A phenylalanine in a loop near the N terminus was the most distinctive residue of this site, offering an aromatic ring beside a surface of loops and helices. It belonged to the target, a DNA-binding transcriptional MerR regulator from Actinomycetota, and the binder was a helical miniprotein of 80 residues. All structures and outcomes here were predicted by a model, and none was measured.

Target sequence: MSPLPFDDPAAPLYSVGQVAGMLAVQPAFLRRLDTHAVVSPARSDGGQRRYSRHQVEQLQQVCALVDEGVTLPGVRHVLGLRARVAELEAEVARLRRR

Starting binder: SLSKEELYQRLFQEFLDFLRKNGVKVSGYEAFKMFQRVASVLSKSVSVDDLFEVLSRLVPSVSSKSARRFAREIIRLISQ

Structure prediction before any mutation:
């Protein structure tokens, strides 16, 4: 029996209901984040939103920022900056291993 | 048969039910993080023993009998 490749952080695996339950938020909030391009999940063949593991982790960050009073435009900027920092840190690590 | 995404969602729901039935009280996000360890094992192995070993470490408060029963159920679902 072959192992299943469930470890892909980008695979779109989670429904709106599952993510809403994980993060203790309303599904409407998640849909609003998609509408405003804060976190935009993939769609299944039936048009249902499917979130990846990476996106669930991003949504956890969104919830924390909103709880701190950050507006949605601010949240978008923070997520973008964190992604850029992660890219730069990975590049520094690569260069240091040379 | 189920797509990979539908199978994954089914397995995650089975894991949540397992935690609830065995009185494991964790937040939804904690259960999600725990399931990532289960999913990692399943991406590398389809052995009941391998899954049972991870479950024993992940939820030591659950009886060996209940954990092994759950492991057998998960492997059976994957095998269909």
């Amino acid at each position: 029996m072959s192992p299943l490749p469930f470890d892909d952080p980008a695979a779109p695996l989670y429904s709106v209901g599952q993510v809403a339950g994980m993060l203790a938020v309303q599904p409407a909030f998640l849909r609003r984040l998609d509408t405003h391009a804060v976190v935009s999940p993939a769609r299944s063949d039936g048009g249902q939103r499917r979130y990846s593991r990476h996106q669930v982790e991003q949504l956890q960050q969104v919830c924390a920022l909103v709880d701190e009073g950050v507006t949605l435009p601010g949240v978008r900027h923070v997520l973008g900056l964190r992604a850029r920092v992660a890219e730069l840190e990975a590049e520094v690590a690569r260069l240091r291993r040379r | 048969s189920l797509s990979k995404e539908e199978l994954y969602q089914r397995l995650f729901q089975e894991f949540l039910d397992f935690l609830r039935k065995n009185g494991v009280k964790v937040s939804g996000y904690e259960a999600f993080k725990m399931f990532q360890r289960v999913a990692s094992v399943l991406s590398k192995s389809v052995s009941v023993d391998d899954l049972f070993e991870v479950l024993s470490r992940l939820v030591p408060s659950v009886s060996s009998k209940s954990a092994r029963r759950f492991a057998r159920e998960i492997i059976r679902l994957i095998s269909q």

The starting binder met the target mainly through its first two helices. Binder Y8, L11 and L42 gathered around that phenylalanine, target F6, while binder F12 and F32 lay against target Y14 and M22. Hydrogen bonds ran from binder Y8 and Q36 to target Y14, and from binder Q9 to the backbone of target L13. Each design was made from the current lead, initially this starting sequence, and every swap was in the binder.

In mutant K33R+K44R, predicted target binding was preserved. Both lysines sat on helix 2 at the fringe of the interface, K33 grazing target E57 and K44 grazing target P3. Binder R33 found no steady partner, and R44 remained just as marginal as the lysine. The swaps kept the positive charges, and the starting binder remained the current lead.

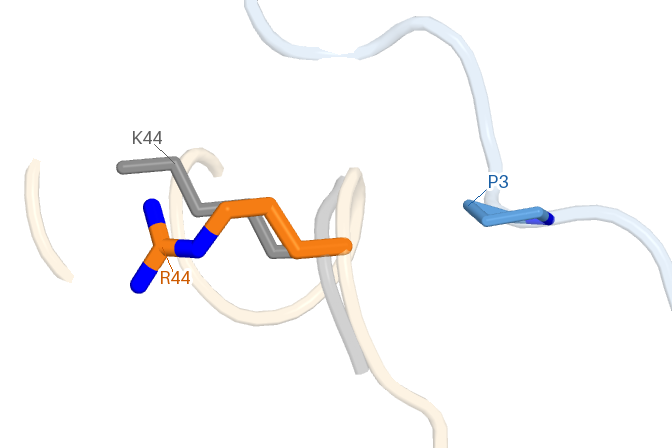
Binder K44R beside target P3, with the old side chain gray, the new one orange and target residues blue. Throughout, dashed lines are the polar contacts of just the one model drawn; the text follows the consensus of the predictions, so the two can differ.

With G28V+K44M+I78M installed, the binder was predicted to be inferior, and the swaps were dropped. On helix 2, G28 had skimmed target G21 and M22, and K44 target P3, while I78 on helix 4 had rested against target L4. The variant could not be placed reliably. Valine may have crowded a close approach that glycine allowed, but the swaps' separate effects were unknown.

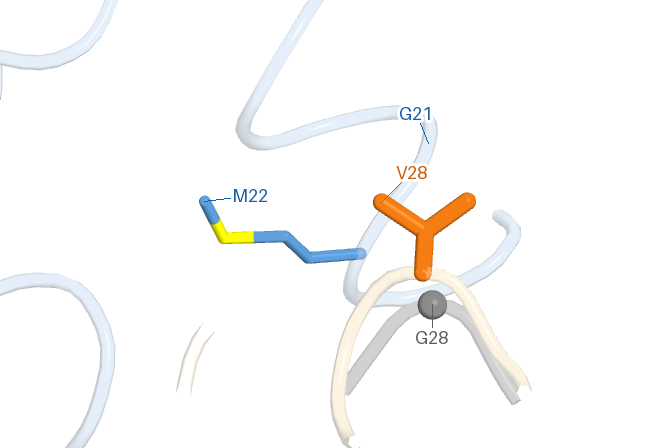
Binder G28V facing target G21 and M22.

The E5Q+Q9V+Y29D variant was computed to be a far worse binder than the current lead. Binder E5 had leaned on target L13, binder Q9 had bonded to that residue's backbone, and binder Y29 had covered target L23 and Q60. No trustworthy arrangement emerged afterward. Valine's side chain cannot hydrogen-bond, and aspartate puts a charge where a ring met a leucine, so either could have contributed.

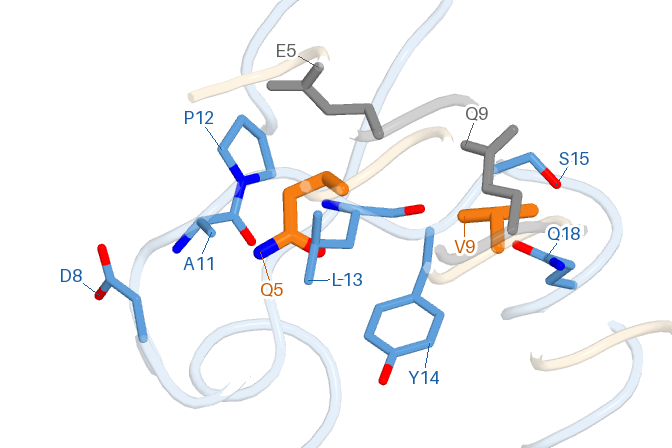
Binder Q9V and E5Q, laid onto the earlier design's pose, near target L13, Y14, S15 and Q18.

K44Q yielded a binder expected to grip the target about as firmly as the current lead. The lysine's faint contact with target P3 disappeared with glutamine. Since arginine had also been tolerated, position 44 seemed to contribute little through its charge, and the lysine stayed.

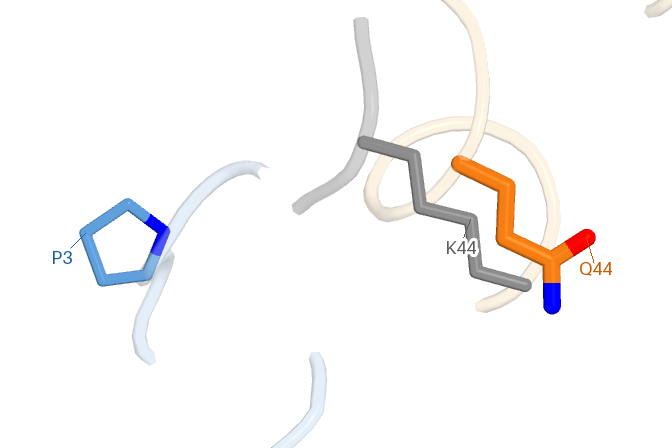
Binder K44Q next to target P3.

In modelled binding, the F32Y variant was essentially unchanged. Binder F32, on helix 2, had nestled among target Y14, M22, R53 and V56. Tyrosine kept those partners except R53, and binder Q36 lost its hydrogen bond to target Y14. The shared aromatic ring apparently sufficed, with no net benefit from the hydroxyl, and phenylalanine was retained.

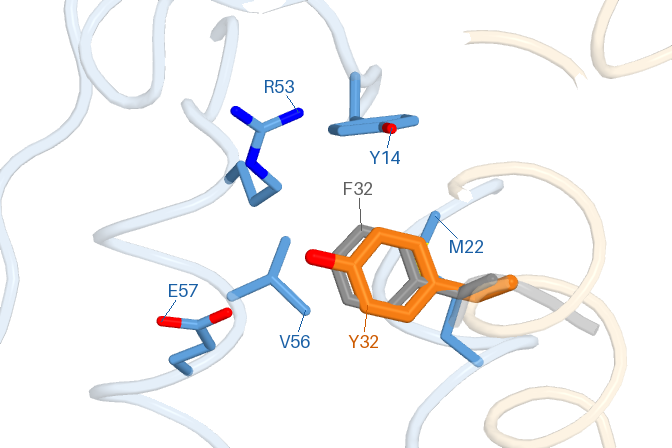
Binder F32Y among target Y14, M22, R53, V56 and E57.

The L7I+Y8A+F32A mutant looked like a step backward in the prediction. Binder L7 had only brushed target L4 and F6, but binder Y8 had spanned target F6, L13 and Y14, and binder F32 had also met that tyrosine. The design had no dependable bound structure. Cutting both rings down to methyl groups plausibly removed much of the buried surface, though no single swap could be blamed.

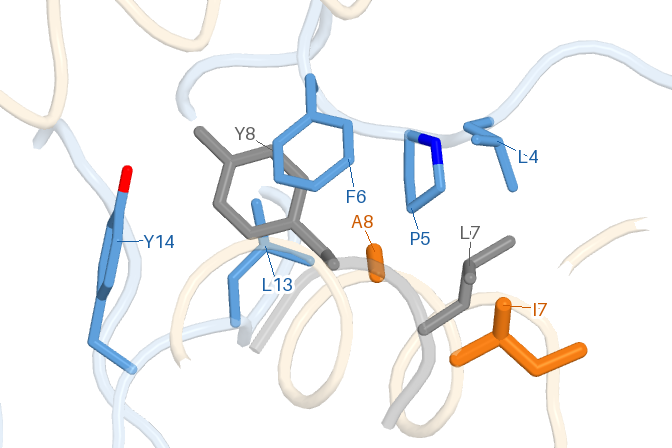
Binder Y8A and L7I near target L4, P5, F6, L13 and Y14.

In mutant Y29F+Q36N, predicted target binding was enhanced, and this design became the current lead. On helix 2, F29 kept the backbone hydrogen bond to target M22 and the packing against target L23 and Q60, and also reached target V56. The shorter binder N36 stayed against target R53 but gave up the bond to target Y14. A ring without a hydroxyl may have suited the leucine and valine better, although neither swap was tested alone.

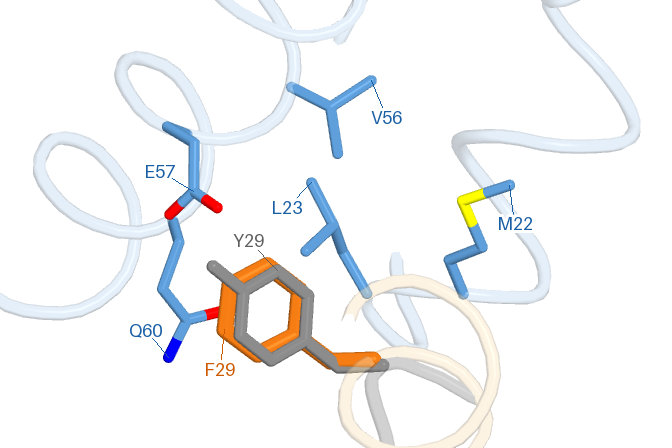
Binder Y29F among target M22, L23, V56, E57 and Q60.

With E5P installed, the binder was predicted to be far superior, and the swap was carried forward. In the preceding lead, E5 had only grazed target P5 and P12, whereas the new proline settled against target L13 and R50. Binder Y8 shifted from target Y14 toward target P5 and the F6 backbone, binder F35 picked up target Y14, and binder I78 left target L4. Proline often fits the first turn of a helix, so it may have steadied the start of helix 1 while supplying a compact nonpolar surface.

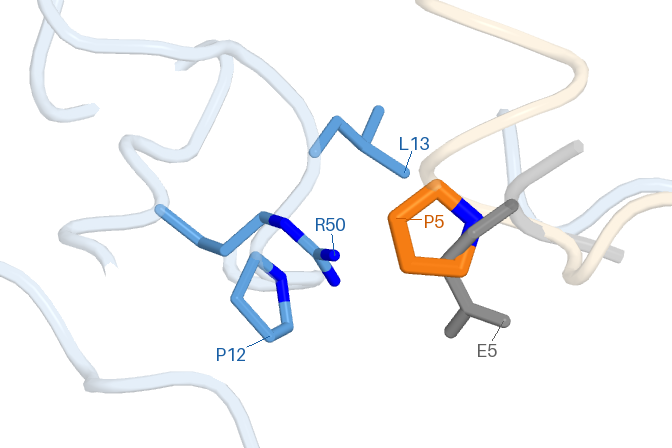
Binder E5P beside target P12, L13 and R50.

The K4I+Y8H+L11I variant was computed to be a better binder than the current lead, and replaced it. Along helix 1, I4 lay against target P5 as the lysine had, and I11 reached target F6 where the leucine had by then lost steady contact. Binder H8 touched target F6, L13 and Y14, without the tyrosine's bond to the F6 backbone. Binder L7 also joined target F6, binder Q9 met target S15, and binder S40 bonded to target D7. Fuller nonpolar coverage of the target's N-terminal loop was a plausible explanation.

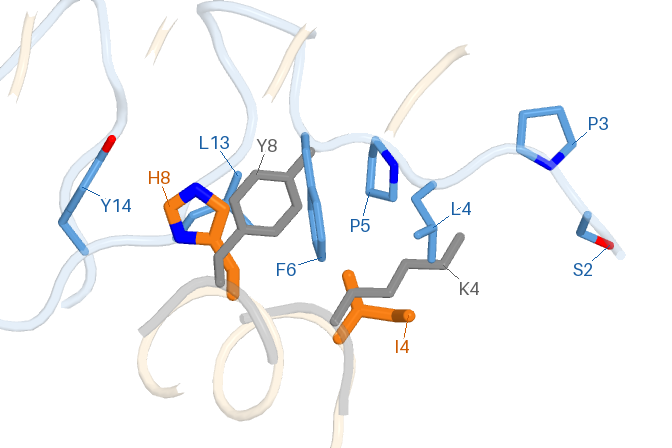
Binder Y8H and K4I near target P5, F6, L13 and Y14.

E6A+I78E yielded a binder expected to grip the target far less firmly than the current lead. Binder E6 had scarcely reached target R50, and alanine had no steady contact. Binder I78 had by now settled on target M1 and L4, of which glutamate kept only L4, and the bond from binder S40 to target D7 also vanished. Placing a charge against greasy side chains seemed the likelier cost, though E6A could not be excluded.

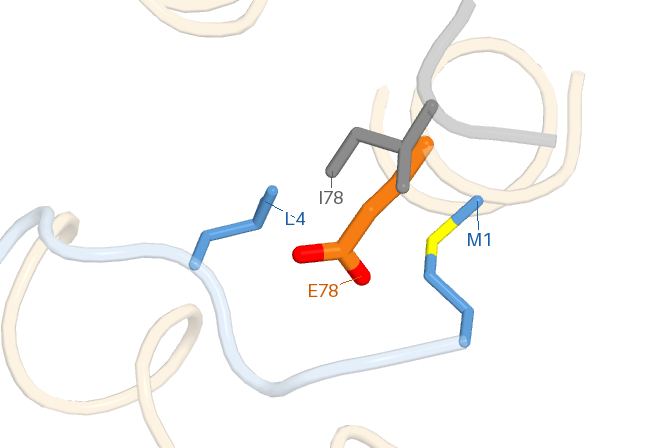
Binder I78E next to target M1 and L4.

In modelled binding, the H8Y variant was about unchanged, so histidine stayed. Both rings contacted target F6, L13 and Y14, and tyrosine added a hydrogen bond to Y14 without evident gain. Because this design undid just one swap of K4I+Y8H+L11I, it suggested that the earlier improvement had come from one or both isoleucines.

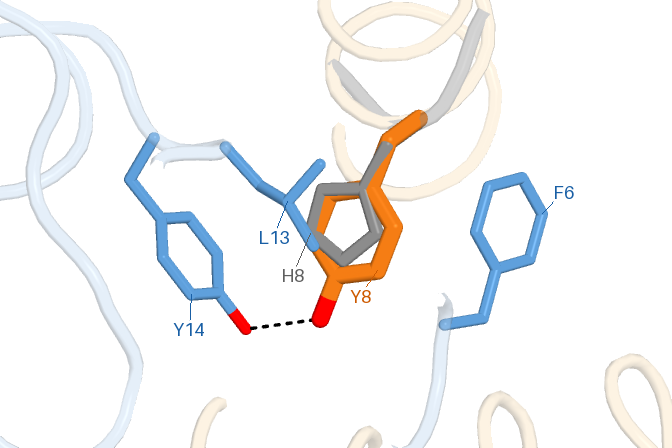
Binder H8Y among target F6, L13 and Y14.

The I4N+F32M mutant looked like a large step backward in the prediction. Binder N4 still touched target P5, and binder M32 kept the ring's partners except target E57. Farther away, binder I11 and L42 both came off target F6, and binder F29 left target L23. A polar amide and a flexible chain may have supported the interface less well than isoleucine and a rigid ring, but their shares could not be separated.

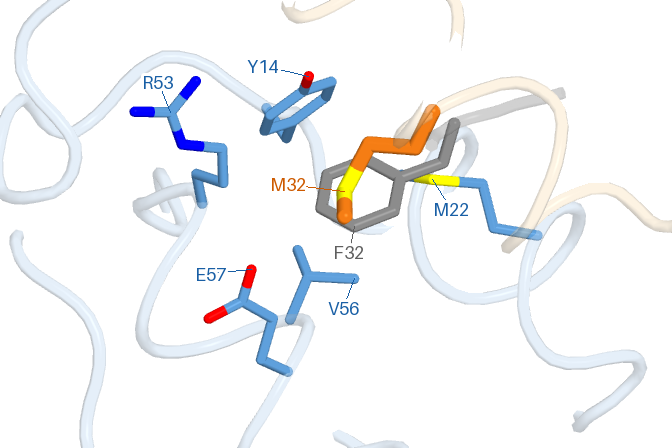
Binder F32M among target Y14, M22, R53, V56 and E57.

In mutant P5M, predicted target binding was diminished. Methionine kept the proline's contacts with target L13 and R50 and extended to target Y14 and S15. However, binder Q9 lost its hydrogen bonds to target L13 and Q18, with binder H8 taking over at the L13 backbone. The longer side chain may have displaced a useful neighbour while sacrificing proline's rigidity, despite touching more of the target.

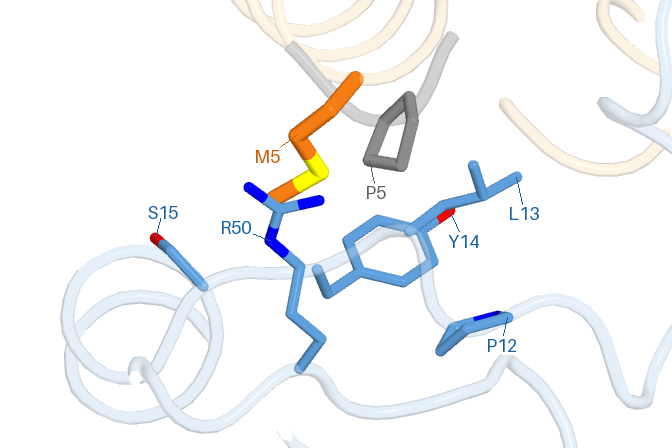
Binder P5M near target P12, L13, Y14, S15 and R50.

With F29W installed, the binder was predicted to be roughly equivalent. Tryptophan preserved the backbone bond to target M22 and the contacts with target L23, V56 and Q60, adding target E57. This patch apparently had room for a larger ring without rewarding it, and the current lead kept F29.

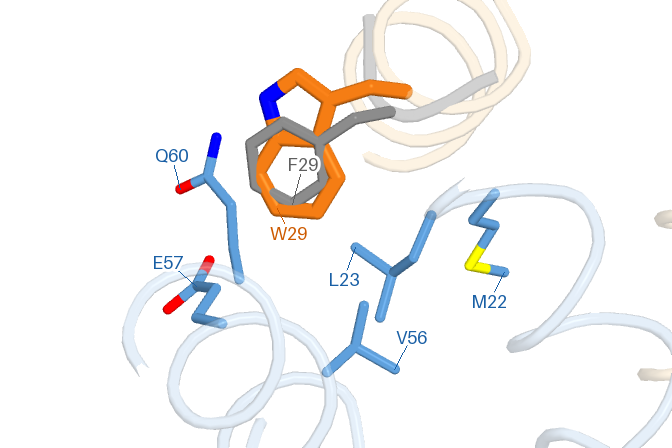
Binder F29W among target M22, L23, V56, E57 and Q60.

The Q13I+S43R variant was computed to be a far worse binder than the current lead. On helix 1, Q13 had brushed target Q18, and isoleucine made no lasting contact. On helix 2, S43 had hovered by the target's N-terminal loop, where arginine now pressed on target D7. Meanwhile, binder P5 lost target L13 and R50. Extra bulk may have shifted the binder, but the local contacts did not explain so large a loss.

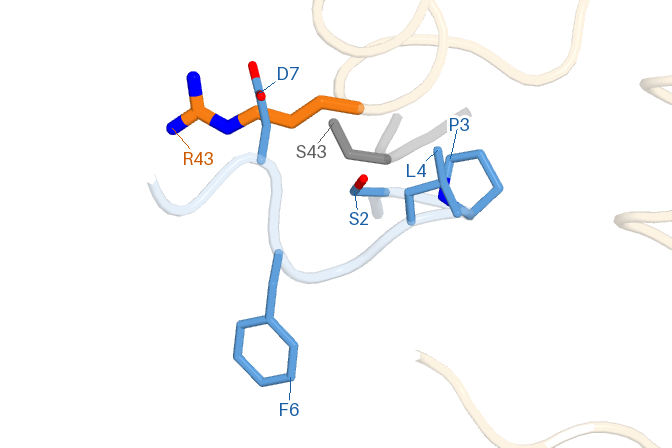
Binder S43R beside target S2, P3, L4, F6 and D7.

P5L+I11H+A39S yielded a binder expected to hold the target far less firmly than the current lead. Binder L5 retained target L13 and R50, but binder H11 hardly reached target F6, which isoleucine had covered. On helix 2, S39 kept alanine's contact with target F6 and bonded to target R53, while binder Q9 lost target S15 and Q18. Both the missing proline and the more polar surroundings of target F6 were plausible causes.

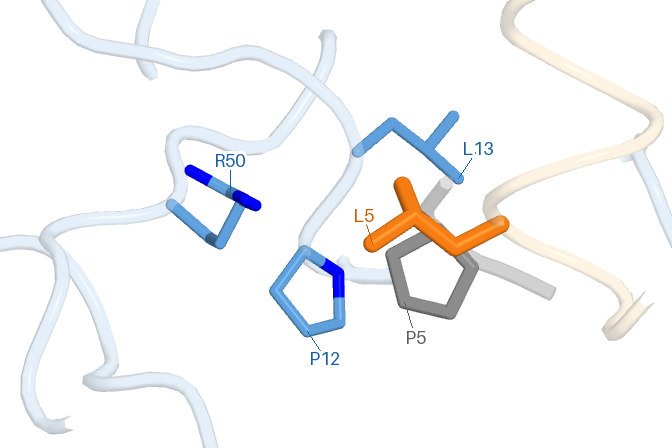
Binder P5L beside target P12, L13 and R50.

In modelled binding, the Q9H variant was impaired. Glutamine had bonded to the backbone of target L13 and lain against target S15 and Q18. Histidine engaged only target Q18, and binder P5 slipped off target L13 and R50. New hydrogen bonds to target Q18 apparently could not replace the link that glutamine's slender amide had made to the loop.

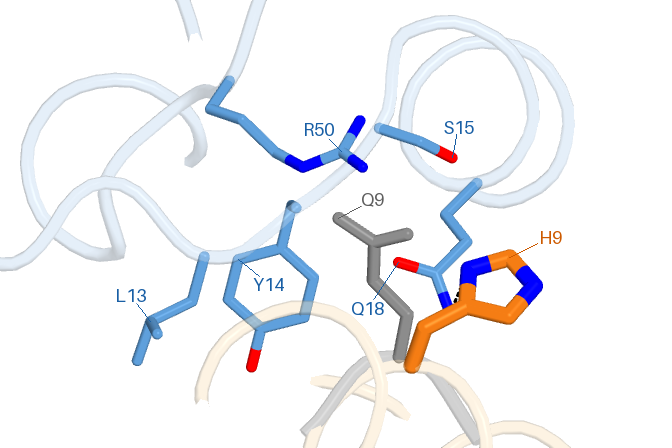
Binder Q9H near target L13, Y14, S15, Q18 and R50.

The best design overall therefore carried K4I+E5P+Y8H+L11I+Y29F+Q36N. It was predicted to bind far better than the starting binder, with a confidently modelled interface.

Final binder: SLSIPELHQRIFQEFLDFLRKNGVKVSGFEAFKMFNRVASVLSKSVSVDDLFEVLSRLVPSVSSKSARRFAREIIRLISQ

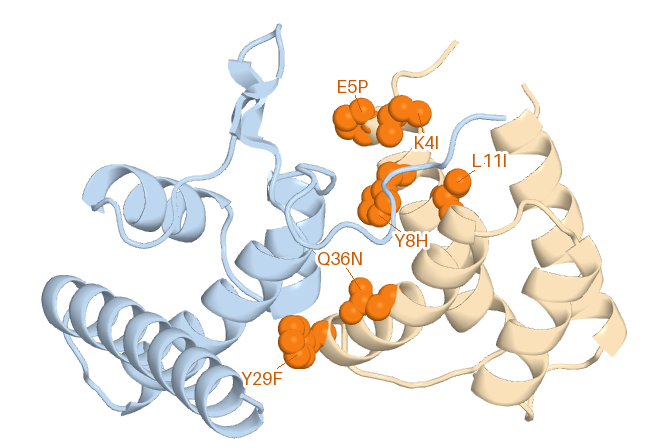
The final complex, with the target pale blue, the binder pale orange and side chains that differ from the start as orange spheres.

Taken together, the predictions favored nonpolar cover for the target's N-terminal loop: binder L7, I11, A39 and L42 around target F6, binder I4 on target P5, and binder I78 on target M1 and L4. Beside target L13, they favored proline at binder position 5 and glutamine at 9, the preferences best supported by single swaps. Either histidine or tyrosine served at binder position 8.

Across target Y14, M22, L23 and V56, the favored designs presented aromatic rings at binder positions 12, 29 and 32, although 12 was never varied. Phenylalanine sufficed, with tryptophan tolerated at 29 and tyrosine at 32. A salt bridge from binder K33 to target E57 and hydrogen bonds from binder N36 and S40 to target R53 and D7, respectively, completed the interface, their individual worth unproven.

The predictions disfavored methionine at binder position 5 and histidine at 9. More tentatively, because the swaps came in groups, they argued against removing the aromatic rings, putting polar or charged side chains at binder positions 4, 11, 29 or 78, and adding bulk at 28 or 43. An added contact generally brought no predicted benefit when it unsettled those already in place.